# A helical minibinder against a rhodanese domain

The starting design was a 64-residue minibinder that sat with its third helix laid across a rhodanese domain-containing protein from Bacillota.

Target sequence: MKHKKIVFVCTGNTCRSPMAEAALKEELRKRKIRWYSVSSAGLRAKDGAPMSENSRRALQEAGIPVSETFASRRLTPKILSEAYAVVCMTEEQARLLAPAPNVTCMYALAGRDIPDPYGQGTDVYRATLRAIAECMPSVIRGLDIKNEK

Starting binder sequence: EAELFARAEELMARGSASATRRNLRRLKKAGVPESVFKRLLDIYHAFLLDRIARGVPDDGNDSQ

At one end of the interface, binder residues L24 and R25 of helix 2 and F37 of helix 3 gathered around P99 in a target loop, with binder L41 against target A100. In the middle, binder Y44 and H45 hydrogen-bonded to the backbone of target L96 and L97, respectively, while binder H45 and L48 lay against the target's leucine patch of L80, L96 and L97. Farther along helix 3, binder L49, I52 and A53 covered target L43, R44 and the stretch from R74 to P77. In the binder's tail, the backbone of S63 and Q64 hydrogen-bonded to target T11 and D116.

All structures and outcomes described here are computed predictions, and none was checked by experiment.

## Around the target's P99 loop

Once P33E was made in the binder, the predicted interaction with the target was strengthened. Position 33 lay in a loop, where neither proline nor glutamate kept any lasting contact with the target. Binder H45 gained a contact with target P77, so the effect may have been indirect, perhaps through a more flexible loop letting helix 3 settle. P33E was carried forward.

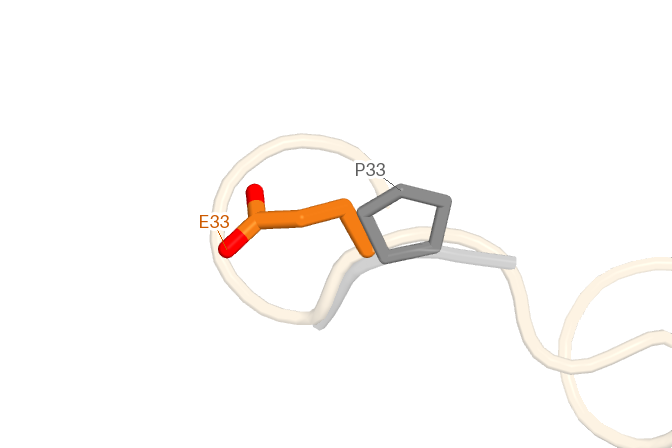
P33E, with no target residue near enough to draw; in the close-ups the old side chain is gray, the new one orange and target residues blue. Dashes in these pictures mark polar contacts in a single prediction; the discussion ignores those that don't recur across predictions.

With the L41K variant, the binder was predicted to hold the target more loosely. The leucine, on helix 3, had rested against target P99 and A100, whereas the lysine candidate could not be placed reliably. A long, charged side chain was probably costly to fit against this small nonpolar surface, and leucine stayed.

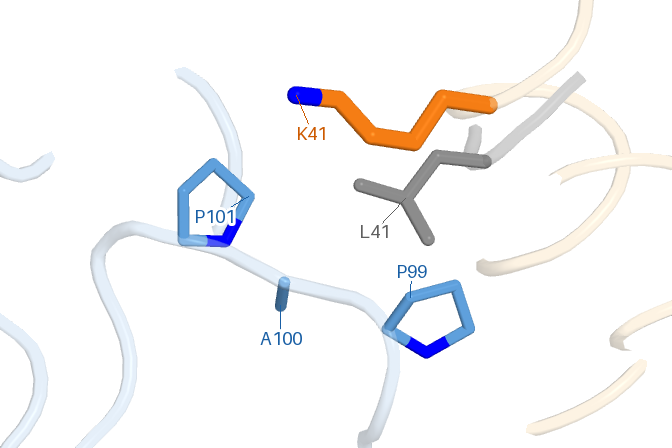
L41K beside target P99, A100 and P101.

The modelled complex with the R21W/L24Y variant was far weaker than that of the best design so far. On helix 2, R21 had lain against target L96 and A98, and L24 against target P99. With both replaced, no dependable binding arrangement emerged. The aromatic rings may have crowded the target loop, but their effects could not be separated, and both were dropped.

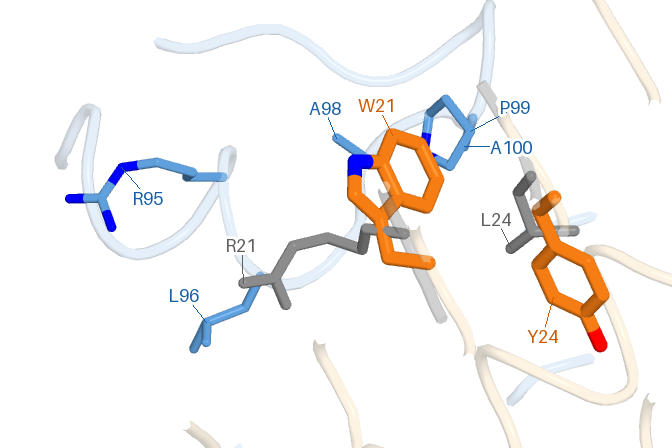
R21W/L24Y laid onto the earlier design's pose, with target R95, L96, A98, P99 and A100.

## The middle of helix 3 and the neighbouring helix 2

H45D/I52T amounted to a large predicted setback. Binder H45 had fitted among target P77, L80 and L97 while hydrogen-bonding to the L97 backbone. Binder I52 had covered target L43 and R44, with its own backbone bonded to R44. The candidate had no well-defined position on the target and was discarded. Aspartate brings a charge to a largely nonpolar site and threonine offers less hydrophobic surface than isoleucine, so either could have been responsible.

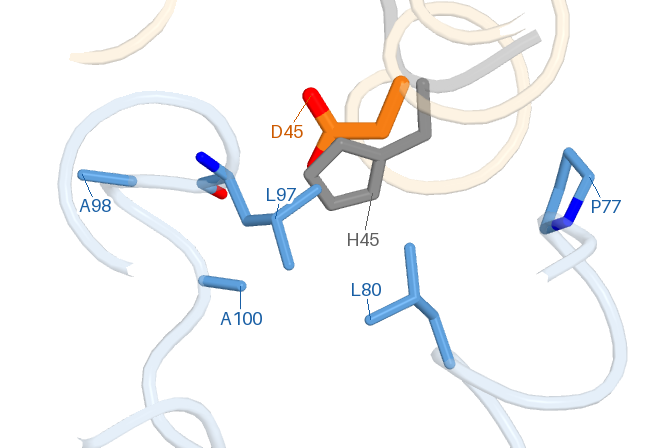
H45D laid onto the earlier design's pose, among target P77, L80 and L97.

Once L24Q/D42F was introduced, the computed interaction was undermined. Binder L24 had leaned on target P99, while D42 of helix 3 had only grazed target P77 and S81. The new placement was too uncertain to read contacts from. A polar amide beside P99 and a bulky ring at the rim were both plausible causes, and neither was kept.

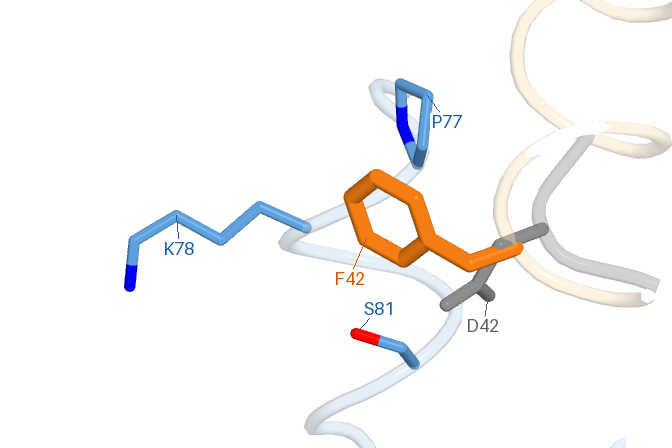
D42F near target P77, K78 and S81.

With D42T/I43R in place, the binder was predicted to bind more tightly. T42 only brushed target P77, much as the aspartate had brushed P77 and S81, and binder position 43 stayed clear of the target before and after. The contacts did not explain the gain, though replacing a presumably exposed isoleucine with arginine may have suited the helix surface. Both substitutions joined the best design so far.

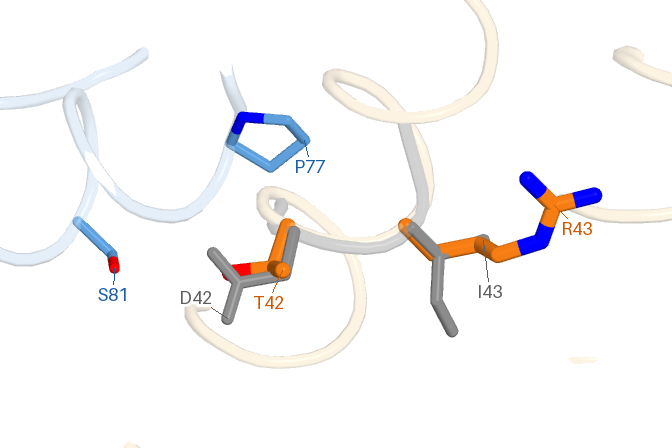
D42T/I43R with target P77 and S81.

The complex with the R21E variant was computed to be less tight than the best design so far. Arginine had reached target L96 and A98; glutamate met target P99 instead, and the binder shifted. Binder Y44 and H45 gained hydrogen bonds to the backbone of target A98 and P99, respectively, and Y44 also came against P99, but binder L24, R25 and F37 all lost that proline. The new bonds apparently did not repay the lost packing, and R21 was retained.

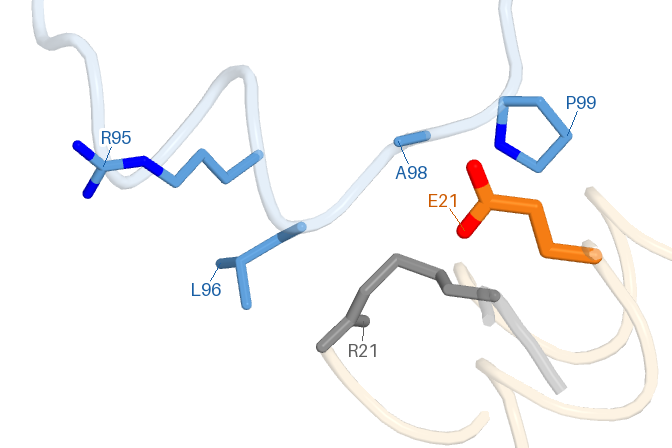
R21E beside target R95, L96, A98 and P99.

R25I/D62P came out as a neutral change in the prediction. Isoleucine on helix 2 met target P99 as the arginine had, and position 62 in the tail remained unengaged. This suggested that the contact at binder position 25 relied on aliphatic carbon more than on charge. The pair was not taken up.

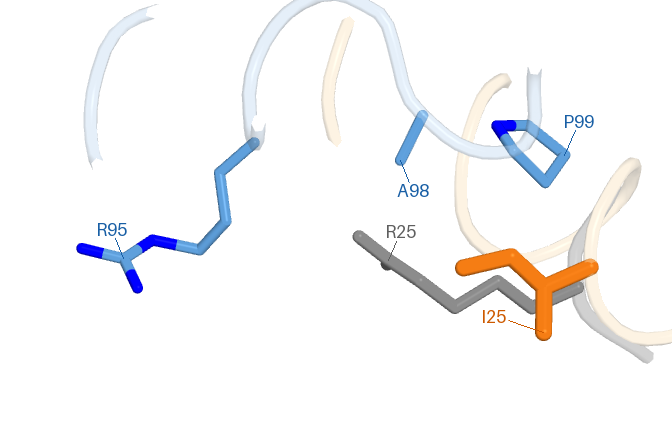
R25I beside target R95, A98 and P99.

## The target's leucine patch and its flanks

Once L48V was made, the modelled interaction grew stronger. The leucine on helix 3 had pressed against target L96, whereas valine only skimmed L96 and L97. Binder I52, a helical turn away, now reached target L96 as well. The shorter side chain may have made room for its neighbour to seat better, so that less contact at one position gave a better fit overall. L48V was carried forward.

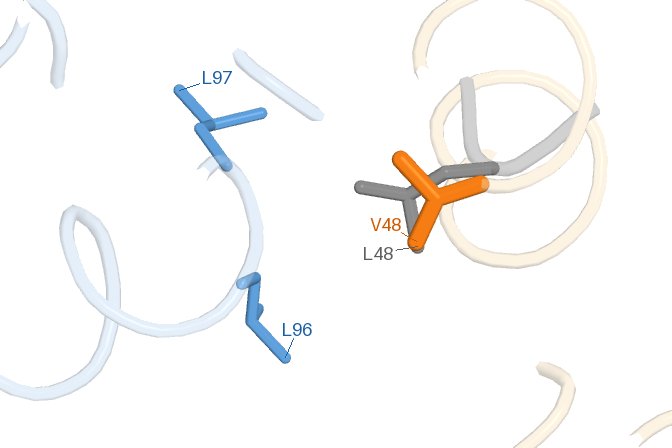
L48V facing target L96 and L97.

With H45N/A46G, the binder was expected to bind far more loosely. Asparagine kept the contact with target L80 but lost P77, L97 and the hydrogen bond to the L97 backbone. Binder position 46 stayed at the fringe of target P77. The lost contacts pointed to the histidine, although glycine can also destabilize a helix and may have contributed. The candidate was set aside.

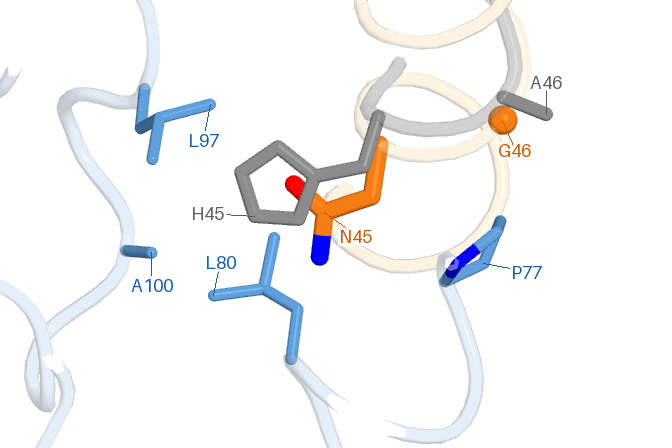
H45N/A46G with target P77, L80, L97 and A100.

The predicted complex with the L49N/A53E variant was much weaker than that of the best design so far. Binder L49 had stretched along target L75, T76 and P77, and A53 had sat against target R74. One might have hoped for a salt bridge from glutamate to that arginine, but no trustworthy docking emerged. Close nonpolar packing probably mattered more at this end of helix 3, though the pair left open at which position. Neither substitution was kept.

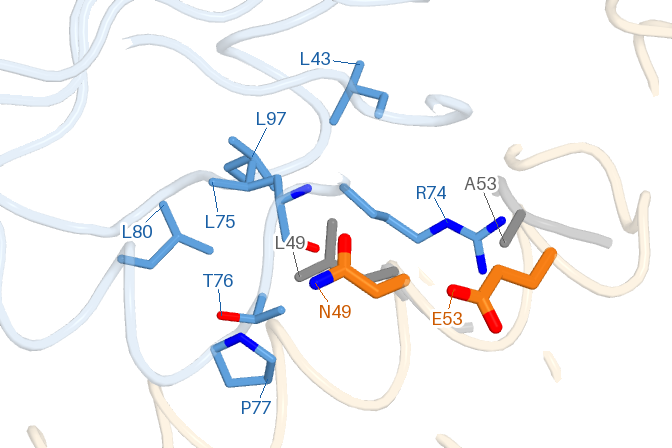
L49N/A53E laid onto the earlier design's pose, with target R74, L75, T76 and P77.

R21L/R54D was, by prediction, a major setback. Binder residue 21 moved from target A98 to P99, and the binder shifted so that its L24, R25 and F37 lost P99. Binder H45 gained target A100 and a hydrogen bond to the P99 backbone, and binder A46 closed onto target P77. Position 54 on helix 3 had no persistent target contact in either form. The resemblance to R21E suggested that R21 helped hold the binder in register, although R54D may have added to the loss. Both arginines stayed.

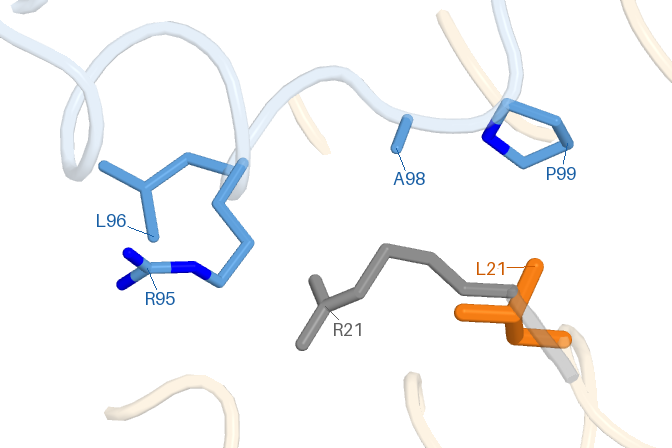
R21L beside target R95, L96, A98 and P99.

## The rim and the contact face of helix 3

Once K28H was made, the predicted interaction was preserved at about its previous level. The lysine on helix 2 had made glancing contact with target P99 and P101, and histidine did so only with P101. Binder F37 picked up target P101 without evident benefit. This peripheral site seemed not to need a full positive charge, but the substitution was not adopted.

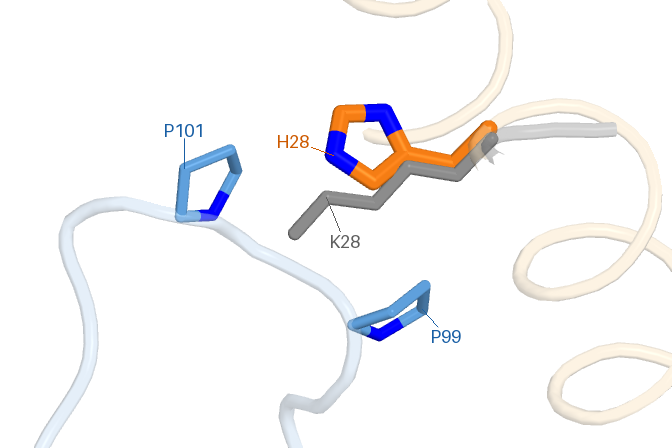
K28H near target P99 and P101.

Carrying T42E/I52L, the binder was modelled as binding more loosely. Glutamate lay against target S81, which threonine had hardly reached. Leucine kept target L43 and L96 and the backbone hydrogen bond to target R44, but no longer nestled against that arginine. Isoleucine's branching may have fitted the site better, though the acid at binder position 42 could also have been the cost. The pair was rejected.

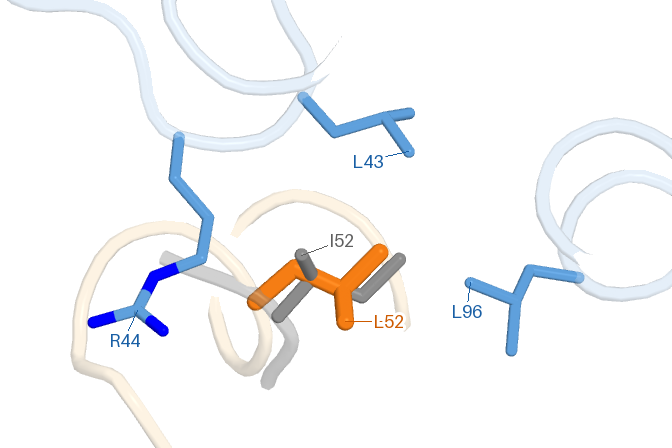
I52L among target L43, R44 and L96.

The computed complex with the K28H/H45K variant was far less tight than the best design so far. Its geometry was unresolved, leaving no sign that lysine could reproduce the fit of H45 among target P77, L80 and L97. Since K28H alone had been neutral in the same design, H45K was the likely cause. A flexible, charged chain seemed a poor substitute for a flat ring that both filled the site and bonded to the target backbone. The candidate was dropped.

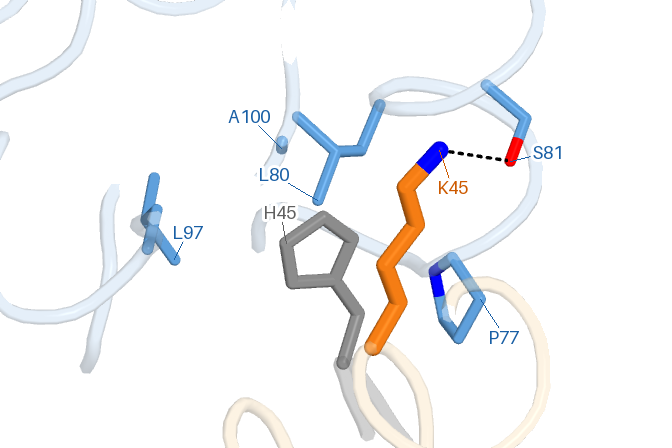
H45K among target P77, L80, S81, L97 and A100.

The predicted verdict on L41N was a neutral change. Asparagine gave up the leucine's contact with target P99, stayed against A100 and added a hydrogen bond to the A100 backbone, which may have offset the loss. Set beside L41K, this suggested that the position could accept a compact polar group, and that lysine's charge or length had been the trouble. Leucine remained.

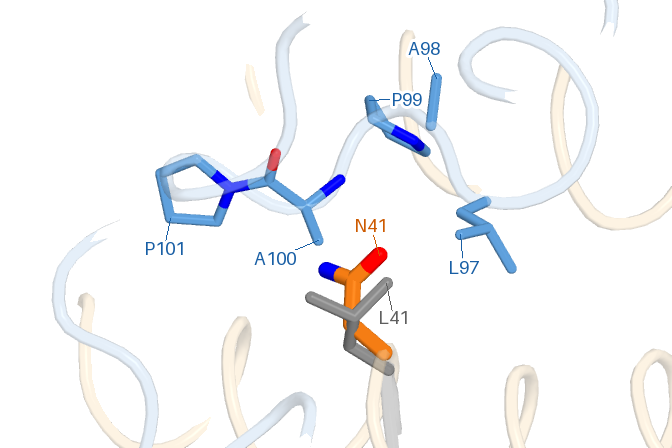
L41N beside target L97, A98, P99, A100 and P101.

## The periphery, on helices 1 and 2

Once N23Y was introduced, the modelled interaction was essentially unchanged. Although this helix 2 position adjoined binder L24, neither asparagine nor tyrosine engaged the target in any sustained way. The ring presumably had no target surface to cover, and it was not kept.

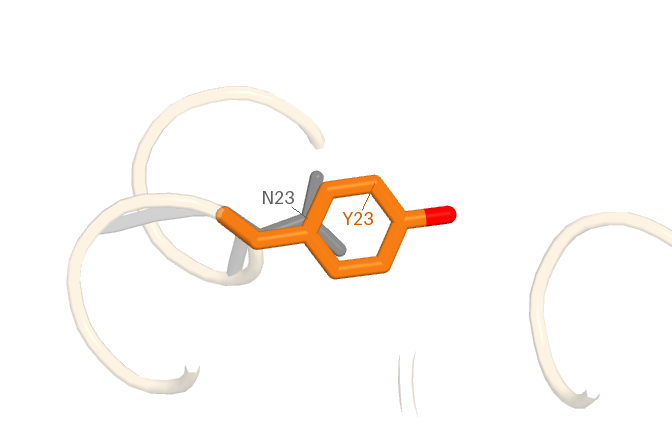
N23Y, with no target residue close enough to be drawn.

With the E3P/K28L variant, the binder was predicted to bind more tightly. Position 3 in helix 1 remained away from the target, and L28 only brushed target P99, where lysine had brushed P99 and P101. These contacts offered little explanation. Proline is often well accommodated in the first turn of a helix, and leucine might suit the nonpolar edge of P99, but neither could be credited alone. Both were carried forward.

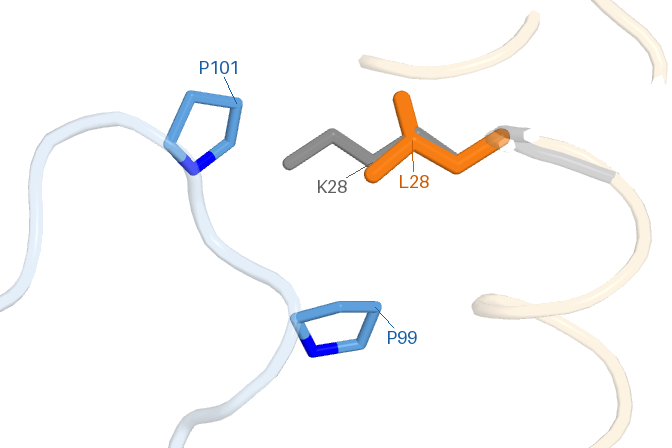
K28L near target P99 and P101.

The complex with the E9D variant was computed to be about as tight as the best design so far. The substitution shortened an acidic side chain on helix 1 that had no regular contact with the target before or after, so there was probably little at the interface for it to alter. Glutamate stayed.

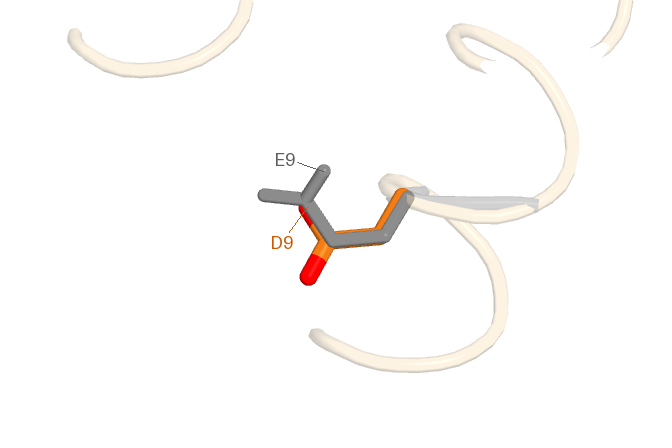
E9D, with no target residue within drawing range.

## The interface as a whole

The best design overall carried E3P/K28L/P33E/D42T/I43R/L48V. It was predicted to bind far better than the start, with a confidently modelled interface.

Final binder sequence: EAPLFARAEELMARGSASATRRNLRRLLKAGVEESVFKRLLTRYHAFVLDRIARGVPDDGNDSQ

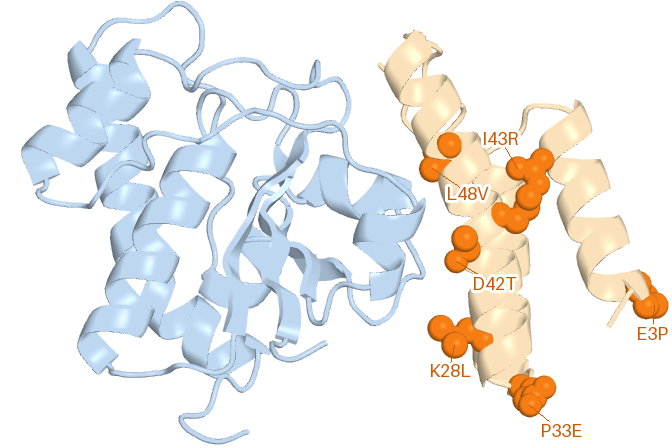
The final complex, with the target pale blue, the binder pale orange and side chains that differ from the start as orange spheres.

The predictions favored a binder whose helix 3 carried most of the interface. At its centre they favored H45, set among target P77, L80 and L97 and bonded to the L97 backbone; every candidate that replaced it fared far worse, though each had a second substitution. Binder Y44, never varied, bonded to the backbone of target L96. Beyond these, the preferred binder side chains were nonpolar and closely sized: valine at 48, leucine at 49 along target L75 to P77, isoleucine at 52 over target L43, R44 and L96, and alanine at 53 against target R74. Binder D58 also lay against target L96 in the final model.

Around target P99, the predictions favored binder R21 beside target A98, leucine at 24, an aliphatic stretch at 25 from arginine or isoleucine, and an uncharged residue at 41, either leucine or asparagine. They disfavored charged side chains at binder positions 41 and 45, the loss of R21, and candidates that brought polar residues to 24, 49, 52 or 53. The predicted gains came from trimming position 48 and from changes at or beyond the rim, with the central contacts left in place.